Q: The target is a DinB family protein from Streptomyces.

Its sequence: MADDRASLTSFLDYQRATLAMKCQGLTGEQLKQKAIPTSGLTLLGLIRHAASIERSWFRFALGAEDVRSLWPGEVDGTSAEFHVEDADVDEAFGVWREECVRARAVASSFASLDDTVNCGGVTISLRYVLTHMIEEYARHNGHADLLREAIDGAVGE

The starting minibinder: MSKEELIEEMRRELKEAAKESSTRESAFKAMYKILFKYFLKLLGKVPMTRLFIYYDEAWELFNKLRQ

A: All structures and binding outcomes here are computed predictions, with nothing measured in an experiment.

Q: The first candidate makes two changes in the binder's second helix, Phe36Ser and Leu40Ala. Phe36 lies against the target's Ala61, Val117, Cys119, Val122 and Ile124, and Leu40 shares Val122 and Ile124. What happens?

A: It scores below the starting design, which remains the running best. Ser36 reaches only the target's Cys119 and Ala40 only Val122, while binder Tyr32 and Lys33 lose Cys119. Small side chains probably leave this hydrophobic patch poorly covered, though neither change can be blamed alone.

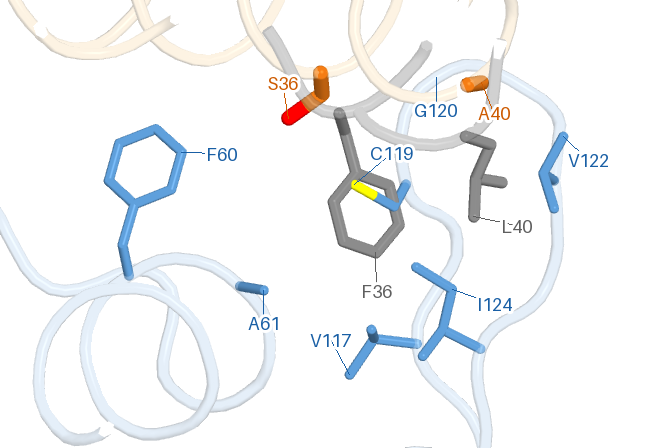
Phe36Ser and Leu40Ala near target Cys119, Val122 and Ile124, with old side chains gray, new ones orange and target residues blue. Only one of the repeated predictions is pictured each time, with dashes for its possible hydrogen bonds; a bond that most other predictions lack is treated as absent in the text.

Q: What about Phe39Tyr, in the same helix? Phe39 has no consistent contact with the target.

A: Predicted affinity decreases sharply, and the binder cannot be placed reliably. The added hydroxyl may be hard to accommodate in nonpolar surroundings, but no contact explains the loss.

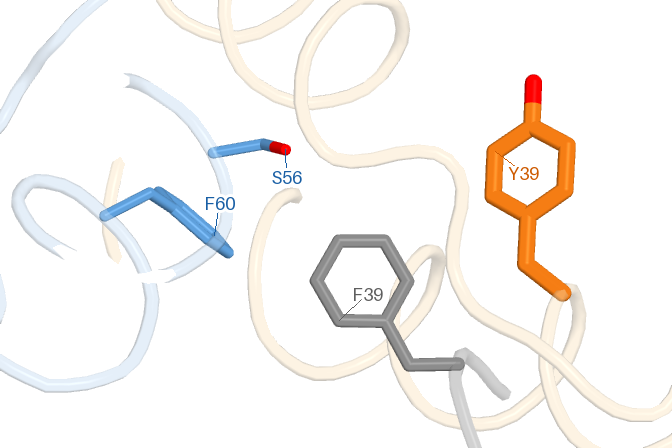
Phe39Tyr, overlaid on the earlier pose, near target Ser56 and Phe60.

Q: Binder Lys33, also in the second helix, rests against the target's Cys119. How does Lys33Tyr fare?

A: It scores far below the running best, with no dependable binding arrangement. A rigid ring may be a poor substitute for lysine's long, flexible, charged chain.

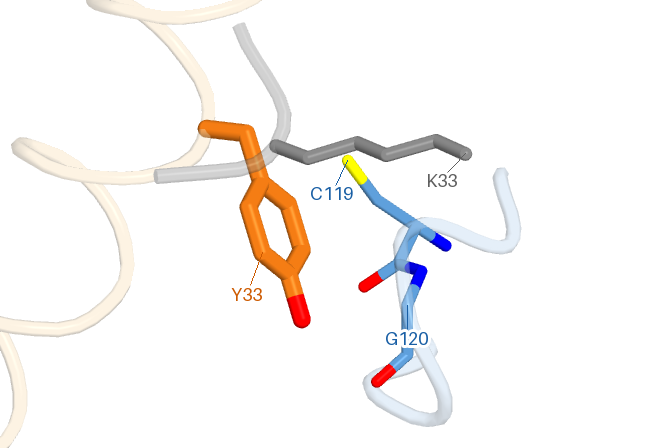
Lys33Tyr, superimposed on the earlier pose, beside target Cys119 and Gly120.

Q: In the binder's third helix, Tyr55 leans on the target's Phe60 and Arg68. What does Tyr55Glu do?

A: This candidate is expected to be a much weaker binder, and its position on the target is uncertain. Glutamate could in principle pair with Arg68, but the ring's broad contact with both residues probably matters more.

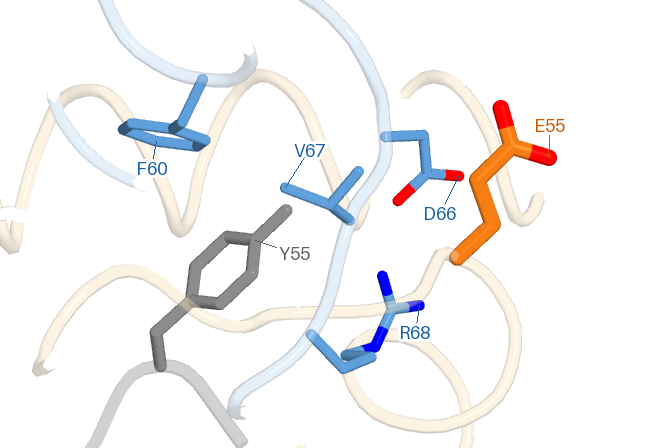
Tyr55Glu, overlaid on the earlier pose, with target Phe60, Asp66 and Arg68.

Q: Next come Phe36Tyr and Phe52Ser together. Phe36 covers the target's hydrophobic patch, while Phe52, in the third helix, meets target Ser56, Phe60 and Arg68.

A: The pair brings a large decrease in predicted affinity, and no convincing complex emerges. One change puts a hydroxyl among nonpolar residues and the other removes a large hydrophobic side chain. Either could be responsible.

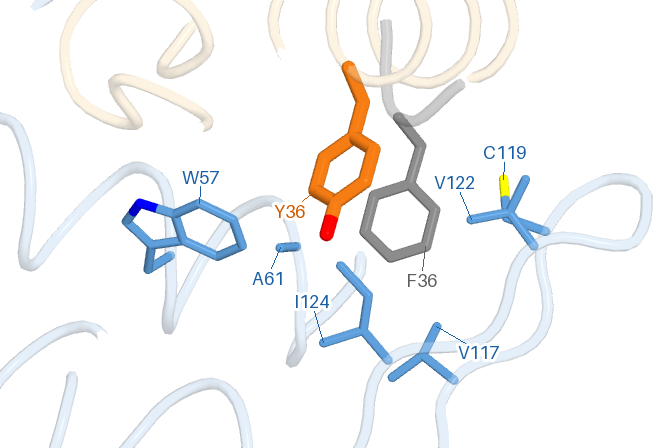
Phe36Tyr, superimposed on the earlier pose, among target Ala61, Val117, Cys119, Val122 and Ile124.

Q: And Lys37Ser with Phe39Arg, both in the second helix? Lys37 just grazes the target's Val122, and Phe39 has no regular partner there.

A: Together they score well below the running best, leaving the binder's placement unresolved. Arginine may bring a charge into a nonpolar space, and serine favors helices less than lysine does, but the effects cannot be separated.

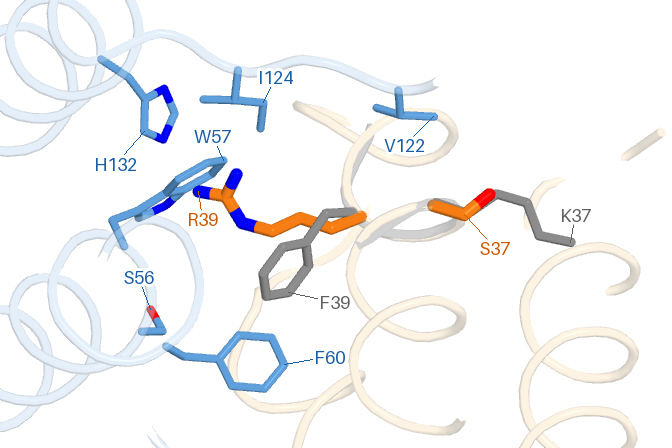
Phe39Arg and Lys37Ser, overlaid on the earlier pose, near target Trp57, Phe60, Val122 and Ile124.

Q: Leu40Ile swaps one isomer for another where the binder touches the target's Val122 and Ile124. What is predicted?

A: A much weaker binder is expected, with no trustworthy docking position. Isoleucine branches closer to the backbone, which may suit the helix or this surface less well. Hydrophobicity alone seems insufficient here.

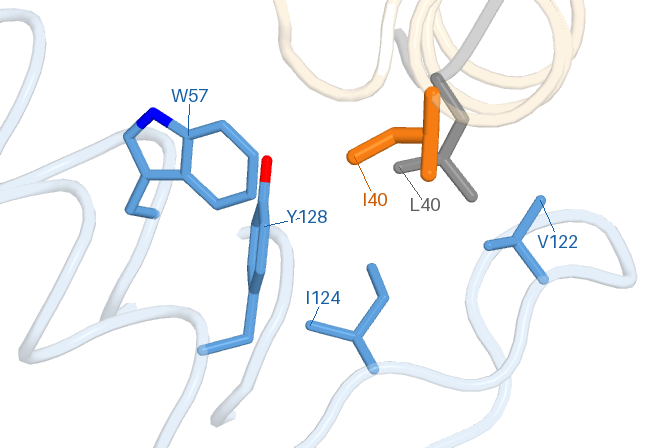
Leu40Ile with target Trp57, Val122, Ile124 and Tyr128.

Q: How about Lys33Gln, at the binder lysine that lies along the target's Cys119?

A: Predicted affinity decreases steeply, and the complex is poorly defined. Glutamine is flexible, so rigidity cannot explain the losses with both tyrosine and glutamine. Both remove the positive charge and the long aliphatic chain, though the contact with Cys119 does not reveal which matters.

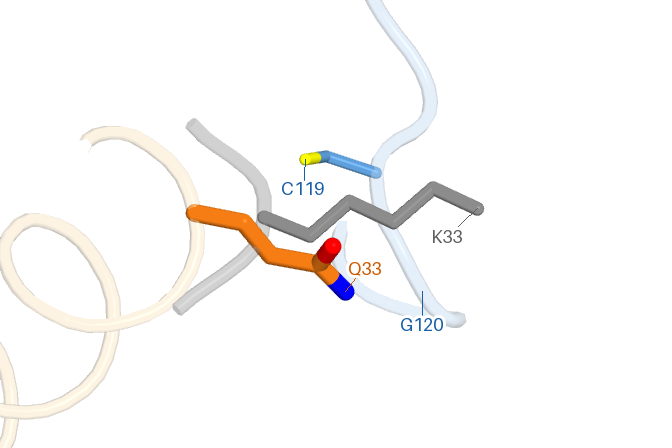
Lys33Gln, superimposed on the earlier pose, next to target Cys119 and Gly120.

Q: Another candidate combines Tyr32His and Trp59Met. Tyr32, in the second helix, contacts target Phe60, Ala61, Ala64 and Cys119 and hydrogen bonds to Ala61's backbone. Trp59, in the third, lies against target Arg68.

A: This one scores below the running best. His32 keeps the target's Phe60, Ala64 and Cys119 but loses Ala61, hydrogen bonding to Phe60's backbone instead. Met59 only brushes Arg68. Binder Tyr55 gains a hydrogen bond to target Asp66, yet the smaller side chains may cover the surface less well. Their separate contributions are unknown.

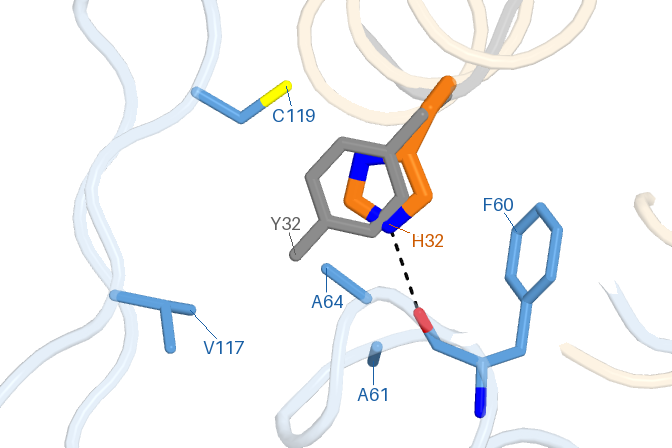
Tyr32His beside target Phe60, Ala61, Ala64 and Cys119.

Q: Binder Asp56, in the third helix, hydrogen bonds to Ser69 in a target loop. What follows from Asp56Ser?

A: Predicted affinity decreases greatly, and no clear binding mode appears. Serine can hydrogen bond too, but it is shorter and uncharged, so it probably cannot replace a carboxylate next to the target's Ser69 and positive Arg68.

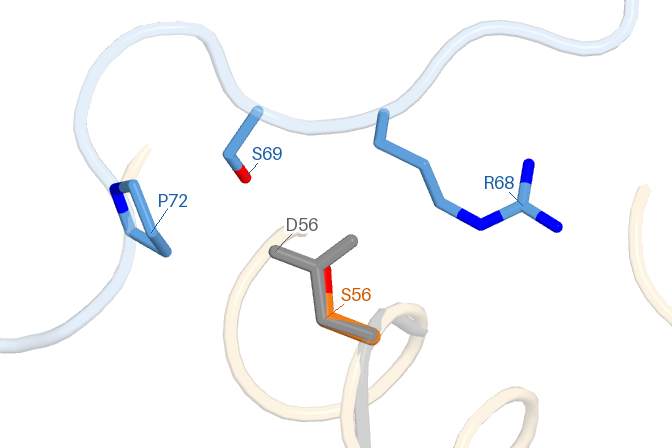
Asp56Ser, overlaid on the earlier pose, with target Arg68, Ser69 and Pro72.

Q: Phe36Trp enlarges the binder ring that meets target Ala61, Val117, Cys119, Val122 and Ile124. How does it compare?

A: It is expected to be a weaker binder than the running best. Trp36 keeps the target's Ala61, Val122 and Ile124 and reaches Trp57 and Phe60, but gives up Val117 and Cys119. The larger ring apparently sits differently, suggesting that fit counts for more than bulk.

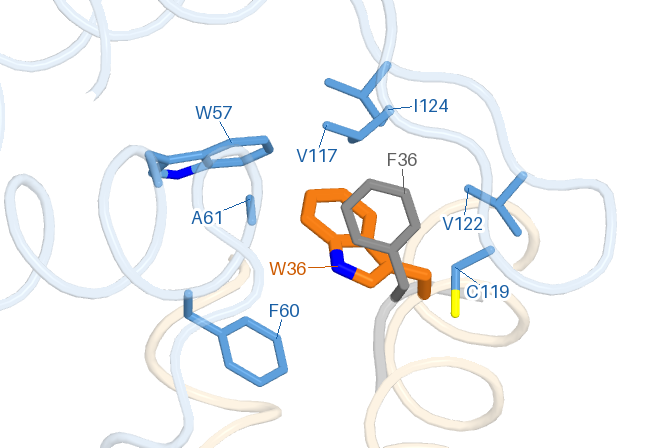
Phe36Trp among target Trp57, Phe60, Ala61, Val117, Cys119, Val122 and Ile124.

Q: What of Phe39Leu with Trp59Met? Binder Phe39 lacks a lasting target contact, and Trp59 rests on the target's Arg68.

A: Predicted affinity increases, and both changes carry forward into a new running best. Leu39 touches the target's Trp57 and Ile124, and Met59 keeps Arg68. Binder Phe52 also gains target Val67 and Ser69, and Ile53 gains Ser79. Leucine may fit the hydrophobic surface better than a flat ring, but neither change appears alone, so the credit stays with the pair.

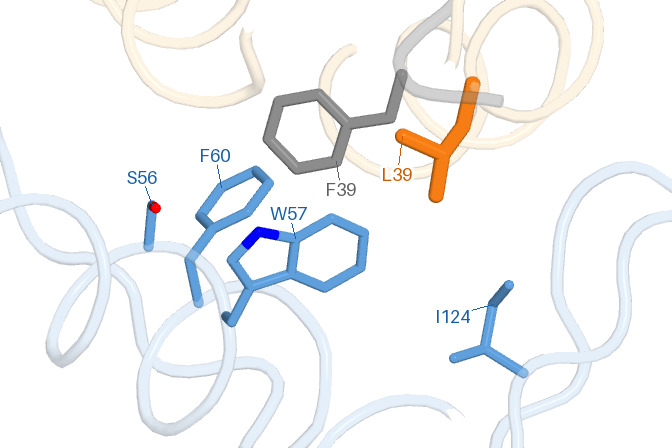
Phe39Leu near target Ser56, Trp57, Phe60 and Ile124.

Q: In this running best, binder Leu40 contacts the target's Val122. What does Leu40Ser do?

A: It scores far below the running best. Ser40 hardly reaches Val122, while binder Phe36 loses target Val117 and Lys33 loses Cys119. Taken with the isoleucine and alanine candidates, this suggests that leucine's size and shape help seat the helix against the target's strands.

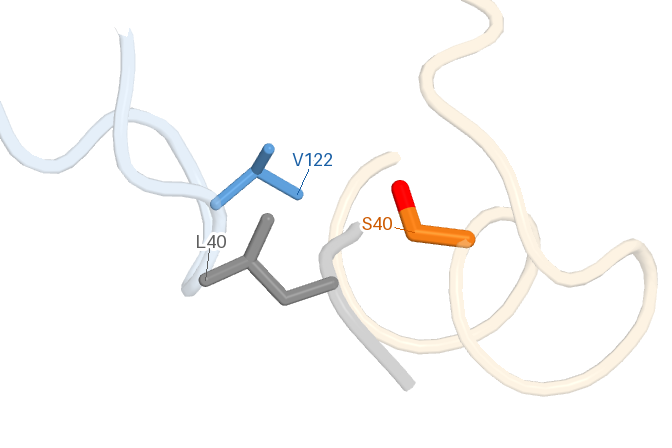
Leu40Ser beside target Val122, with the earlier binder overlaid on the new pose.

Q: Binder Tyr55 now touches the target's Phe60 and hydrogen bonds to Asp66. How does Tyr55Arg fare?

A: A far weaker binder is expected, with no settled position on the target. Arginine might pair with Asp66, but it would also sit near the positive Arg68. Since either charge fares badly here, the missing aromatic ring is the likelier common cause.

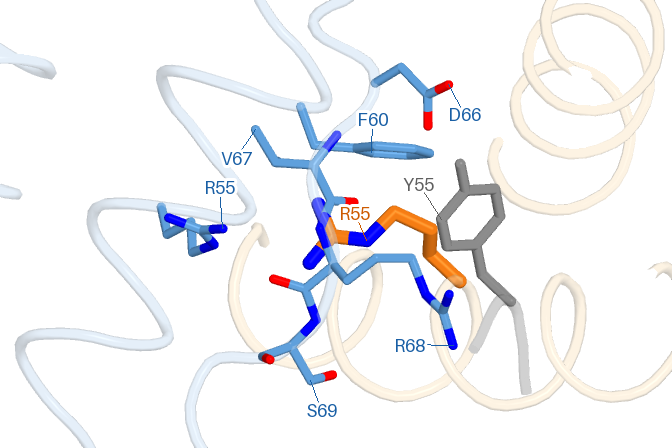
Tyr55Arg, superimposed on the earlier pose, near target Phe60, Asp66 and Arg68.

Q: Met48, early in the binder's third helix, lies against target Ser56 and Trp57. What about Met48Leu?

A: There is a large decrease in predicted affinity. Leu48 touches the same residues, but binder Phe36 loses target Val117 and Cys119, and Leu43 loses Trp57. The shorter, branched side chain may shift how the binder sits, with effects beyond its own site.

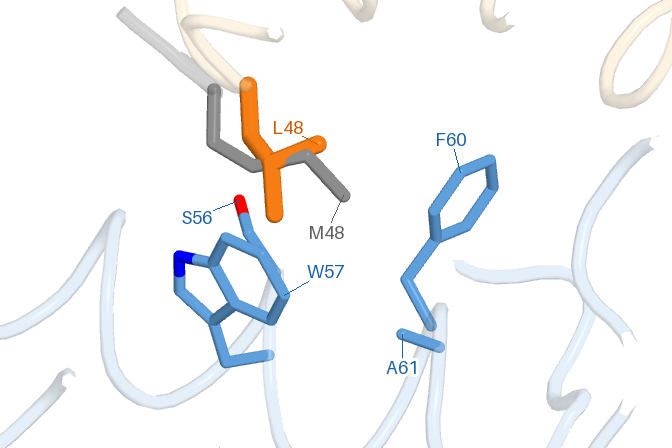
Met48Leu with target Ser56, Trp57, Phe60 and Ala61.

Q: Binder Phe52 currently spans target Ser56, Phe60, Val67, Arg68 and Ser69. What happens with Phe52Met?

A: This candidate scores above the running best and takes its place. Met52 touches only the target's Ser56 and Phe60, while binder Tyr55 regains Arg68. A slimmer, flexible side chain may preserve the hydrophobic contact while letting its neighbors settle against the target loop.

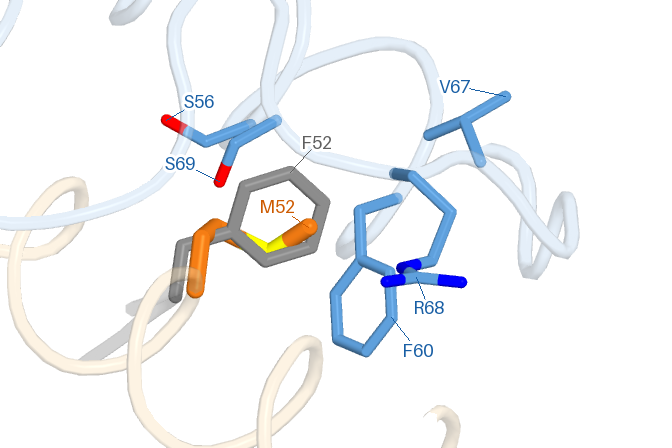
Phe52Met near target Ser56, Phe60, Val67, Arg68 and Ser69.

Q: Which design is best overall?

A: The one carrying Phe39Leu, Phe52Met and Trp59Met. It is expected to be a much stronger binder than the starting design, and its interface is predicted with confidence.

Its sequence: MSKEELIEEMRRELKEAAKESSTRESAFKAMYKILFKYLLKLLGKVPMTRLMIYYDEAMELFNKLRQ

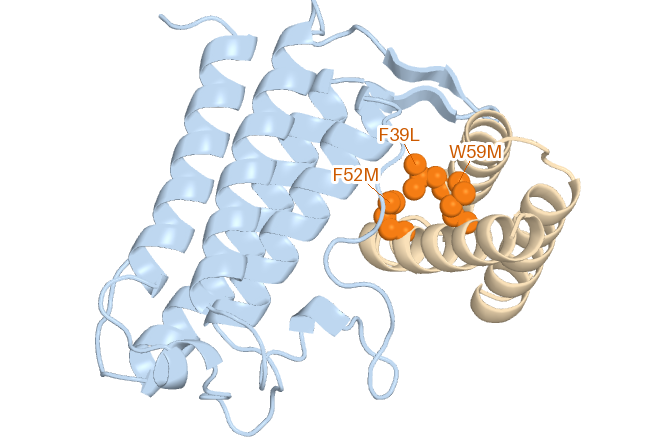
The final complex, with the target pale blue, the binder pale orange and the changed side chains as orange spheres.

Q: What does this target want from a binder?

A: The predictions favor closely fitted hydrophobic side chains over the target's Trp57, Phe60 and Ala61 and the strand residues Val117, Cys119, Val122 and Ile124. The binder's second helix supplies Phe36 for the strand patch, leucines at 39 and 40, and Phe28, Tyr32 and Leu35 around target Phe60, with Lys33 alongside Cys119. In the third helix, flexible methionines at 48 and 52 suit the surface around target Ser56, and Tyr55 provides a ring between Phe60 and Arg68.

The target's loop from Asp66 to Gly77 takes polar partners. Binder Asp56 hydrogen bonds to Ser69 and, like Glu60, forms a salt bridge with Arg68, which Met59 also touches. Binder Tyr55 hydrogen bonds to Asp66, while Arg24 pairs with Asp66 and Arg50 with Glu74. Of these, only positions 55, 56 and 59 are probed by changes.

The predictions disfavor small or polar replacements in the hydrophobic contact, extra bulk at binder position 36, a charge at 55, and the loss of Lys33 or Asp56. Even Leu40Ile and Met48Leu are predicted to be costly, so shape appears to matter as much as chemical class.